# Mutational analysis of a nanobody designed against a bacterial MGMT family protein

The target was a bacterial protein of the MGMT family. The site comprised a helical surface with exposed hydrophobic and charged side chains, together with nearby loops.

Target sequence: MSKLEKKGPAADKGRVVGPGFNKRVYALVQKIPRGSVATYGDIAAALGEAKVARHVGWALAALQKAADNELYNGESVPWHRVVNARGTISVGGNPLRPPEQALRLREEGVEVSAQNKLQLDKYRLRNIST

Starting nanobody (VHH): QVQLQESGGGLVQPGGSLRLSCAASGSLSITIETGWYRQAPGKQREPVAISARSGEANYAEPVKGRFTISRDNAQNKVYLQMNSLKPEDTAVYYCWLLYARATRRSWGQGTQVTVSS

Here is the predicted structure of the unmutated complex.
Amino acid sequence: MSKLEKKGPAADKGRVVGPGFNKRVYALVQKIPRGSVATYGDIAAALGEAKVARHVGWALAALQKAADNELYNGESVPWHRVVNARGTISVGGNPLRPPEQALRLREEGVEVSAQNKLQLDKYRLRNIST
Amino acid sequence: QVQLQESGGGLVQPGGSLRLSCAASGSLSITIETGWYRQAPGKQREPVAISARSGEANYAEPVKGRFTISRDNAQNKVYLQMNSLKPEDTAVYYCWLLYARATRRSWGQGTQVTVSS
């Protein structure tokens, strides 16, 4: 088994984010079981680069525009199970996304406060891998 | 188990108005939240409006200023007033509610809205 060439550290972050990145995010997020959460950083780290947490967020936001017949869409990918590092539901451009996320989490038995905060230490998935 | 039934859909010209009604078999006074979703052909279901028990409402950007969600707790009904309708509003509209003690939202069967000349 040979070692394939490796890019230098931080030489080209575009390769982690390149083609197929969103699909890899979706496949990982699908592994989060009902009633558990992960942070954007957890997903990014599992993909091999913790510094791309914002790109994970953009990938999950893109699910809003997926067609209903796409393999990955807002129904097939449990995007609601991903929160920020503070255990808070992130605010984006769609004002209905945060309350929908809270509704879905509560339906799974996750306690979410009126301030859209949950206890990460109670619900955070301990292991996530490709 | 709450049963929900939407009504008030139909065919309407662009610029027209419709008022959707959602009748609940149980009391609205013990619900936490209620709202409306819609699904156009080939698209995912998307939220349209969400109303908290307090009466605070949030709307999807494409409908903000045109649609209004409201409740009548005495009649156990939720409404969606839809003004200045556009062809892009063509969809099946579903109401939902969450009972205070329920783990899952109750959903209606949907009512078709078609905006076409």

All structures were computed, and every effect on binding reflects a model's assessment of the interface rather than a measurement. Numbering runs sequentially along each chain, not by an antibody scheme. All mutations were in the binder, and each mutant was built on and compared with the current lead.

Initially, binder framework residues Y37 and P47 met target E100 and L96, while binder G42 and Q44 hydrogen-bonded to the target backbone. Binder I50 (CDR2) packed against target L96 and P99, and binder W96 (CDR3) against target L103. Binder R105 (CDR3) formed salt bridges with target E100 and E107, lay along L103 and made a backbone hydrogen bond to E107.

## I50→M, Y59→I and R105→I

This mutant underperformed severely in silico and could not be placed reliably. Isoleucine could not reproduce the salt bridges of binder R105, a plausible cause, although the CDR2 mutations beside target L96 may have contributed.

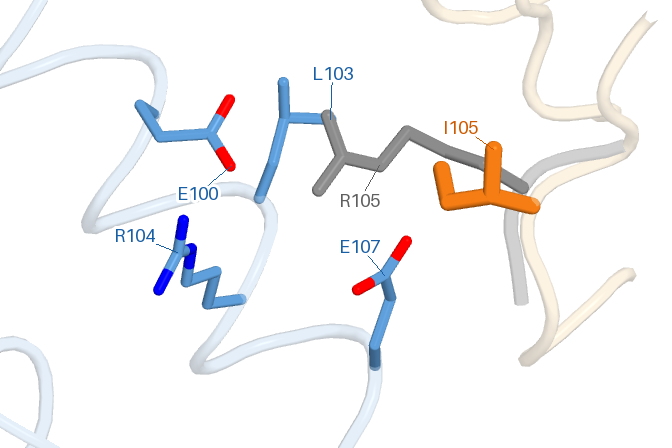
R105→I overlaid near target E100, L103 and E107, with the old side chain gray, the new one orange and target residues blue. In every panel, a dashed line is a polar contact in that particular model; only those that persist from model to model count as bonds in the text.

## I50→A

The predicted effect was neutral, and the starting design was kept. Alanine lost the packing against target P99 and only grazed L96, suggesting that a large side chain was dispensable here.

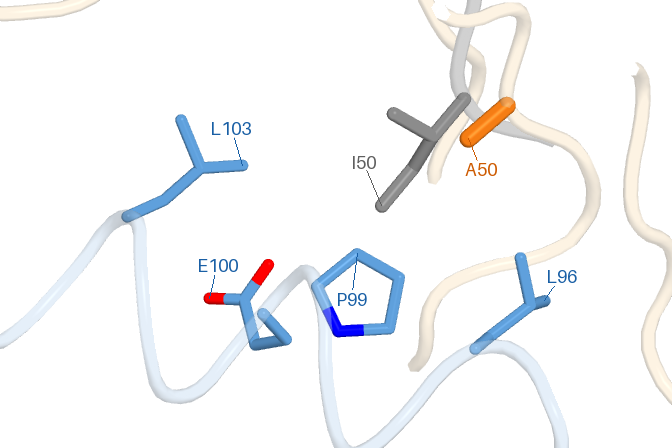
I50→A with target L96, P99, E100 and L103.

## Y59→S, R104→G and R105→Q

These mutations were computed to be highly unfavorable, leaving no dependable binding mode. Glycine removed a possible repulsion between binder R104 and target R34, but neutral glutamine could not form salt bridges with the target glutamates. Binder Y59 had only brushed target P95 and L96.

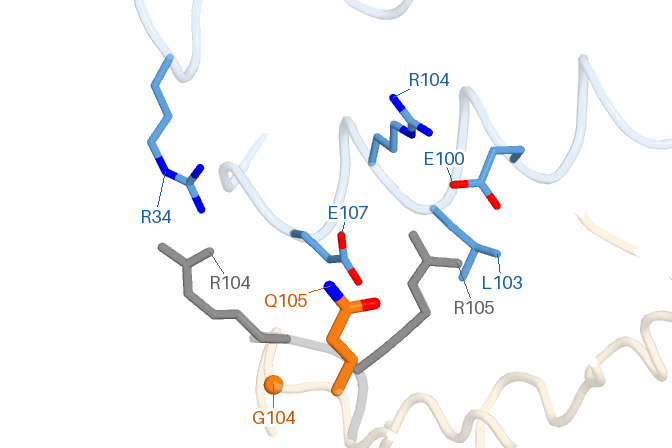
R105→Q and R104→G overlaid near target R34, E100, L103 and E107.

## I30→R, E33→P and N58→A

The combination was expected to reduce affinity. In CDR1, binder P33 packed against target L103 while R30 made no stable contact; in CDR2, A58 skimmed target P95 and L96. Losses elsewhere may have mattered more: binder G42 and Q44 lost hydrogen bonds to target D68 and Q64, respectively, and binder R105 left target L103.

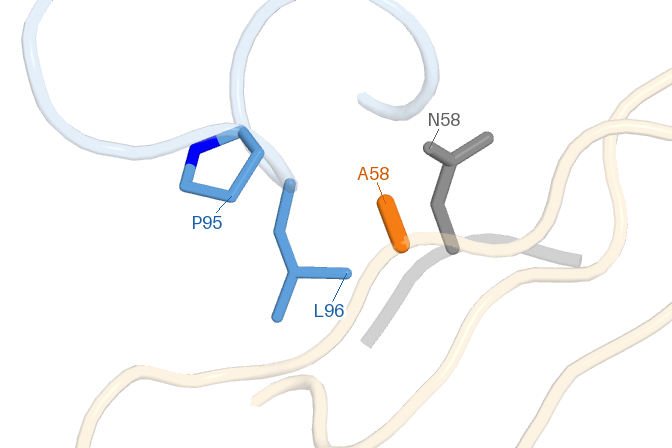
N58→A with target P95 and L96.

## N58→R, W96→R and L98→A

The predicted effect was strongly negative, and the model settled on no pose. Binder W96 had packed against target L103, with binder L98 at the fringe. Placing arginines beside hydrophobic target L96 and L103 may have been costly, but no mutation was isolated.

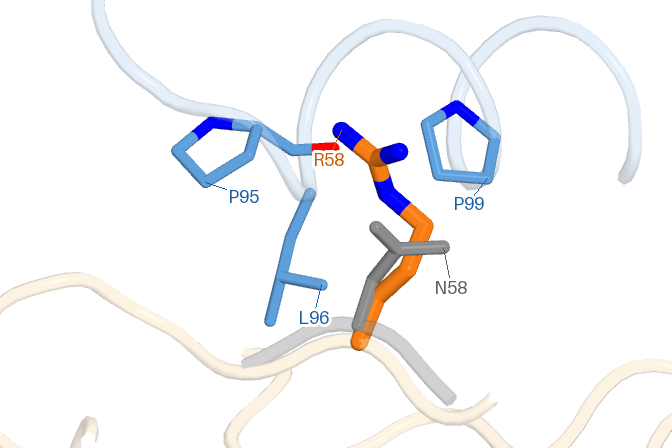
N58→R overlaid near target P95, L96 and P99.

## A52→L

This CDR2 mutation was expected to enhance affinity, and the mutant became the current lead. Neither side chain touched the target consistently, so contacts did not explain the gain.

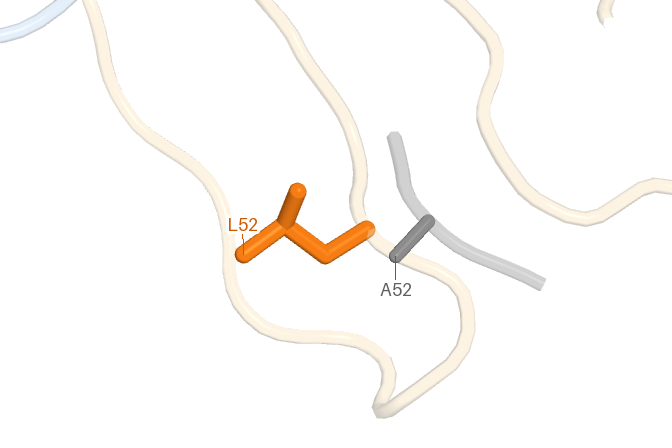
A52→L, with no target residue close enough to show.

## A102→S

The mutant matched the current lead in silico and was not adopted. This CDR3 position made no lasting target contact with or without the hydroxyl.

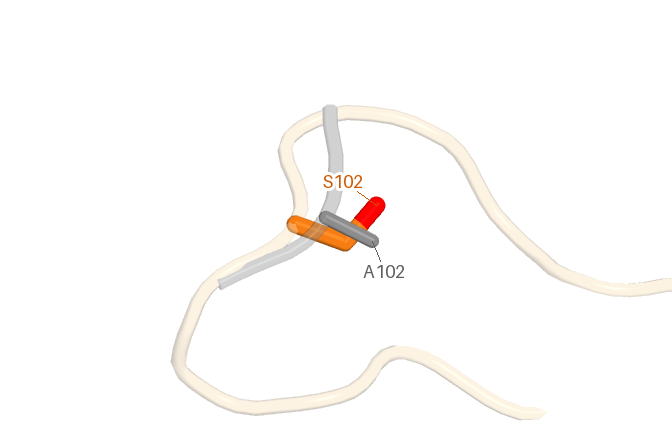
A102→S, with no target residue within drawing range.

## E33→Y

Tyrosine was computed to be highly unfavorable, even though it packed against target L103, which the glutamate had only grazed. The extra contact did not explain this result. One possibility was that an acidic side chain better suited the neighborhood of target R106.

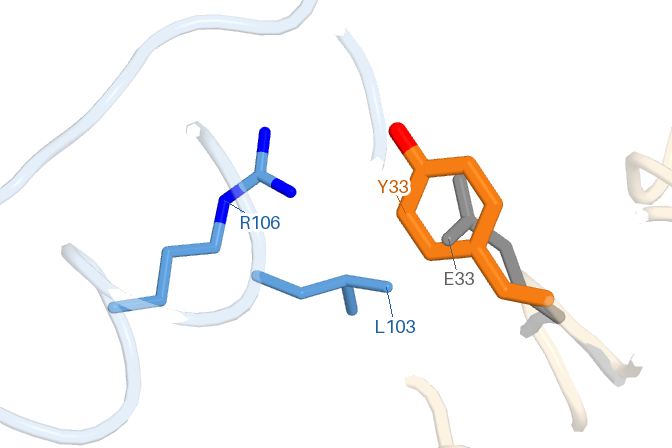
E33→Y with target L103 and R106.

## I32→L, A57→L and N58→P

This mutant outperformed the current lead in silico and replaced it. Binder N58 had packed against target P95, whereas proline reached both P95 and L96, a reasonable fit for a nonpolar ring. Binder positions 32 and 57 stayed off the target, and binder R53 came near like-charged target R106. The added packing may have helped, but was not tested alone.

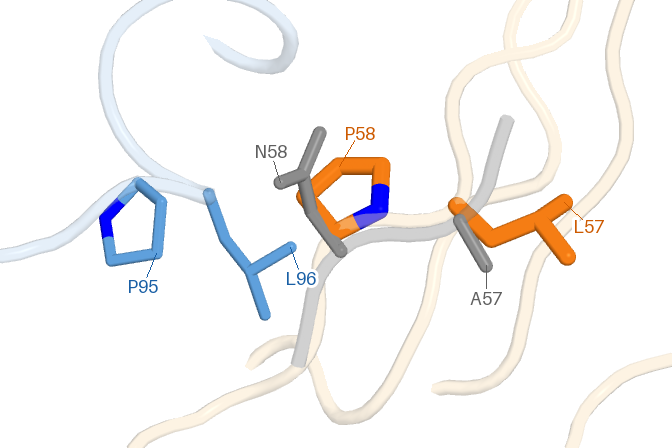
N58→P and A57→L with target P95 and L96.

## A102→S in the updated lead

Predicted affinity was again essentially unchanged, and alanine was retained. Neither residue engaged the target.

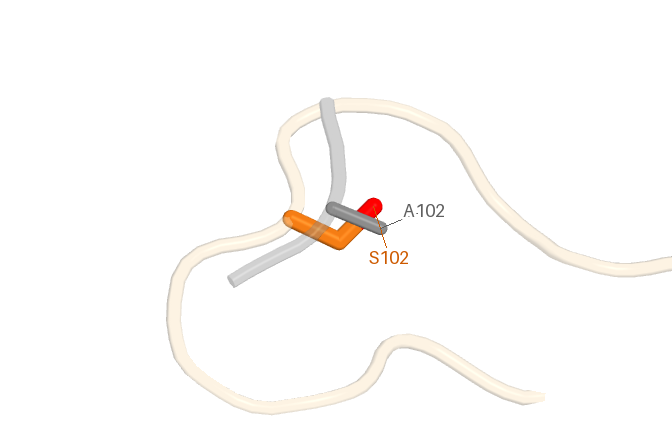
A102→S in the updated lead, with no target residue near enough to draw.

## L52→N, T103→I and R105→K

A large reduction in affinity was expected, with no trustworthy pose. In the current lead, binder L52 now packed against target P99, and binder T103 grazed target R106 and E107. Polar asparagine may have suited the target proline poorly. Lysine preserved the charge at binder position 105, but lacked arginine's reach and broad hydrogen-bonding group.

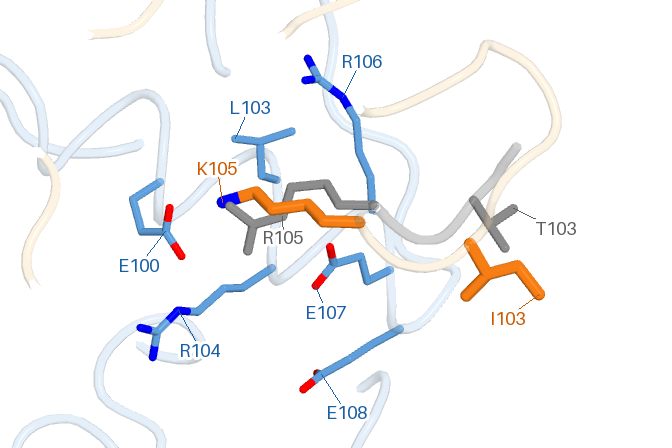
R105→K and T103→I overlaid near target E100, L103, R106 and E107.

## E33→V, R53→W and R105→P

The mutant fell far behind in silico, and its pose shifted. Binder W53 traded proximity to target R106 for packing on A114 and Q115 and a hydrogen bond to the A114 backbone. Binder V33 lost contact, while binder P105 lay against target L103 and E107 without salt bridges. Binder G42 and Q44 also lost hydrogen bonds, and the new packing apparently did not compensate.

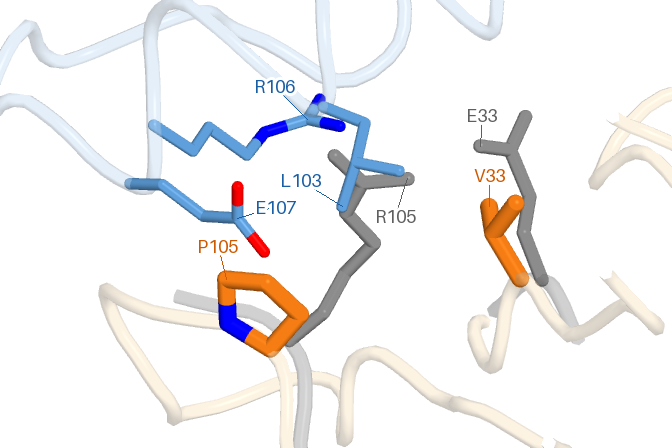
R105→P and E33→V with target L103, R106 and E107, the old binder overlaid on the new pose.

## I50→Q, L52→Y and R104→I

The predicted effect was sharply negative. Binder Q50 only skimmed target L96, P99 and L103, while binder Y52 still packed against P99. Binder I104 met target E107 and removed the like-charge pairing with target R34. Because I50→A had been tolerated, lost packing alone seemed insufficient; a polar amide on the hydrophobic patch, or either other mutation, could have been responsible.

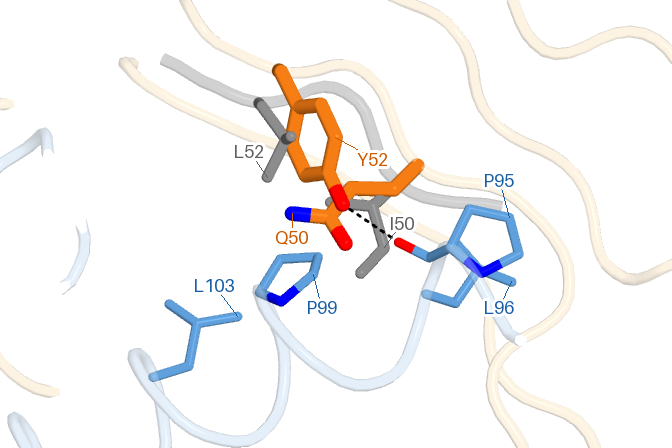
I50→Q and L52→Y with target P95, L96, P99 and L103.

## S54→D

This mutation was computed to make little difference and was not carried forward. Neither serine nor aspartate at this CDR2 position contacted the target steadily.

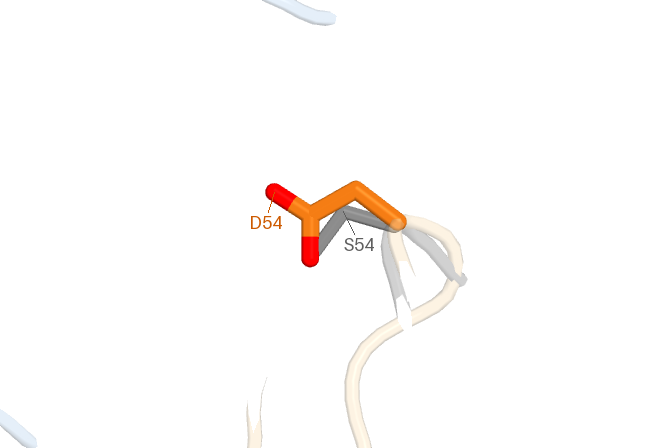
S54→D, with no target residue close enough to show.

## E33→R, L98→I and R105→P

This set was expected to reduce affinity greatly, and the nanobody bound differently in the model. Binder I98 and P105 lost target contact. Binder R33 formed a salt bridge with target E100 and a hydrogen bond to the G74 backbone, but approached target R104. An arginine elsewhere thus did not appear to substitute for binder R105.

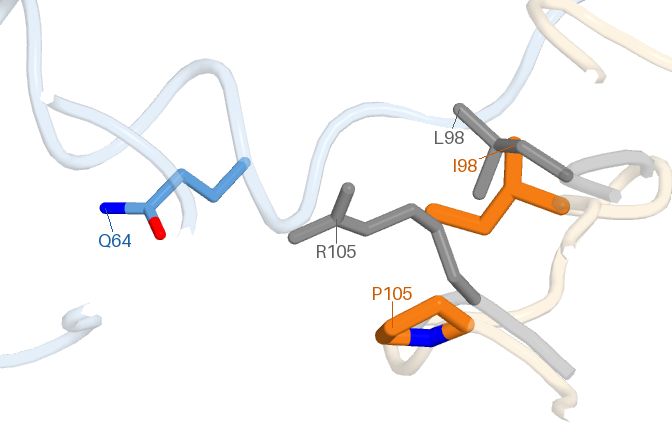
R105→P and L98→I with target Q64, the old binder overlaid on the new pose.

## E33→M, Y59→L and R105→Y

The mutant underperformed by a wide margin in silico and adopted another pose. Binder M33 packed against target L96, P99 and E100, while binder L59 lost contact. Binder Y105 lay against target L96 and hydrogen-bonded to E100, probably a poor exchange for the salt bridges.

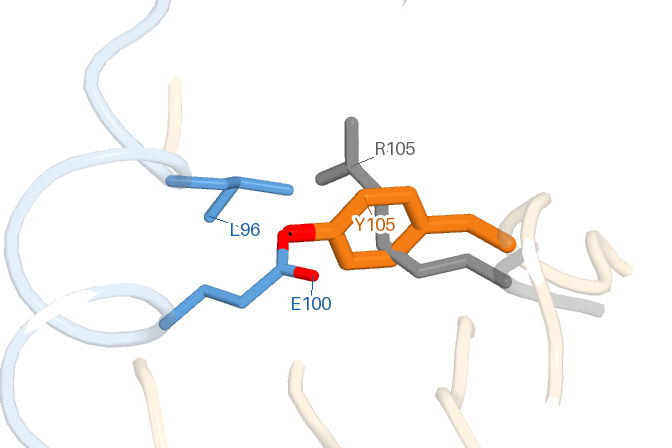
R105→Y with target L96 and E100, the old binder overlaid on the new pose.

## I50→M, W96→I and R105→H

The predicted effect was negative, and the pose shifted. Binder M50 still packed against target L96 and P99, as did binder I96 against target L103. However, binder H105 made no stable contact, and binder G42 and Q44 lost hydrogen bonds. Preserved hydrophobic packing appeared unable to offset these polar losses.

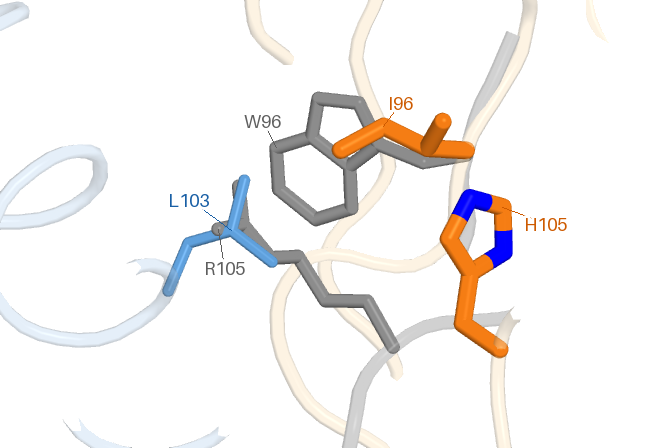
R105→H and W96→I with target L103, the old binder overlaid on the new pose.

## L28→I, T34→N and A100→E

These mutations were computed to be favorable, and the mutant became the current lead. None of these CDR1 and CDR3 positions contacted the target steadily before or after, leaving the improvement unexplained by contacts.

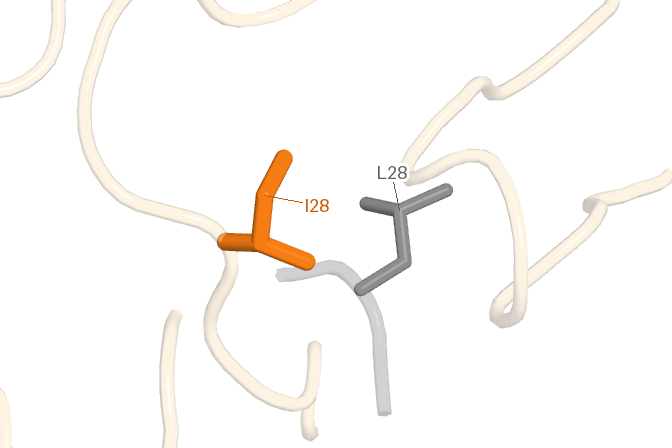
L28→I with the old binder overlaid on the new pose and no target residue close enough to show.

## Resulting design and target preferences

The best design carried L28→I, I32→L, T34→N, A52→L, A57→L, N58→P and A100→E. It far outperformed the starting nanobody in silico, with a confidently predicted interface.

Final sequence: QVQLQESGGGLVQPGGSLRLSCAASGSISITLENGWYRQAPGKQREPVAISLRSGELPYAEPVKGRFTISRDNAQNKVYLQMNSLKPEDTAVYYCWLLYERATRRSWGQGTQVTVSS

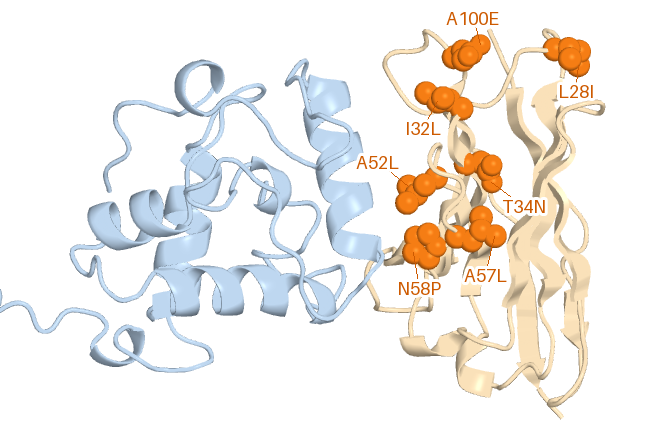
The final complex, with the target pale blue, the binder pale orange and side chains that differ from the start as orange spheres.

The predictions favored arginine at binder position 105, bridging target E100 and E107. Every mutant lacking it underperformed, even with lysine, although all carried other mutations. The target's hydrophobic patch was best matched by largely nonpolar side chains: binder P47, I50, L52 and P58 over target P95, L96 and P99, and binder W96 on target L103. Position 50 tolerated alanine, while positions 54 and 102 accepted the polar substitutions tried.

The favored pose also retained framework hydrogen bonds from binder Y37 to target E100, binder G42 to the target D68 backbone, and binder Q44 to the backbone of target L63, Q64, A66 and G74.

The predictions argued against replacing binder E33, particularly with tyrosine, and, less directly, against polar or charged residues on the hydrophobic patch. Mutants that removed the like-charge pairings of binder R53 or R104 showed no net benefit, and new packing gained at the expense of the salt bridges and framework hydrogen bonds was consistently disfavored.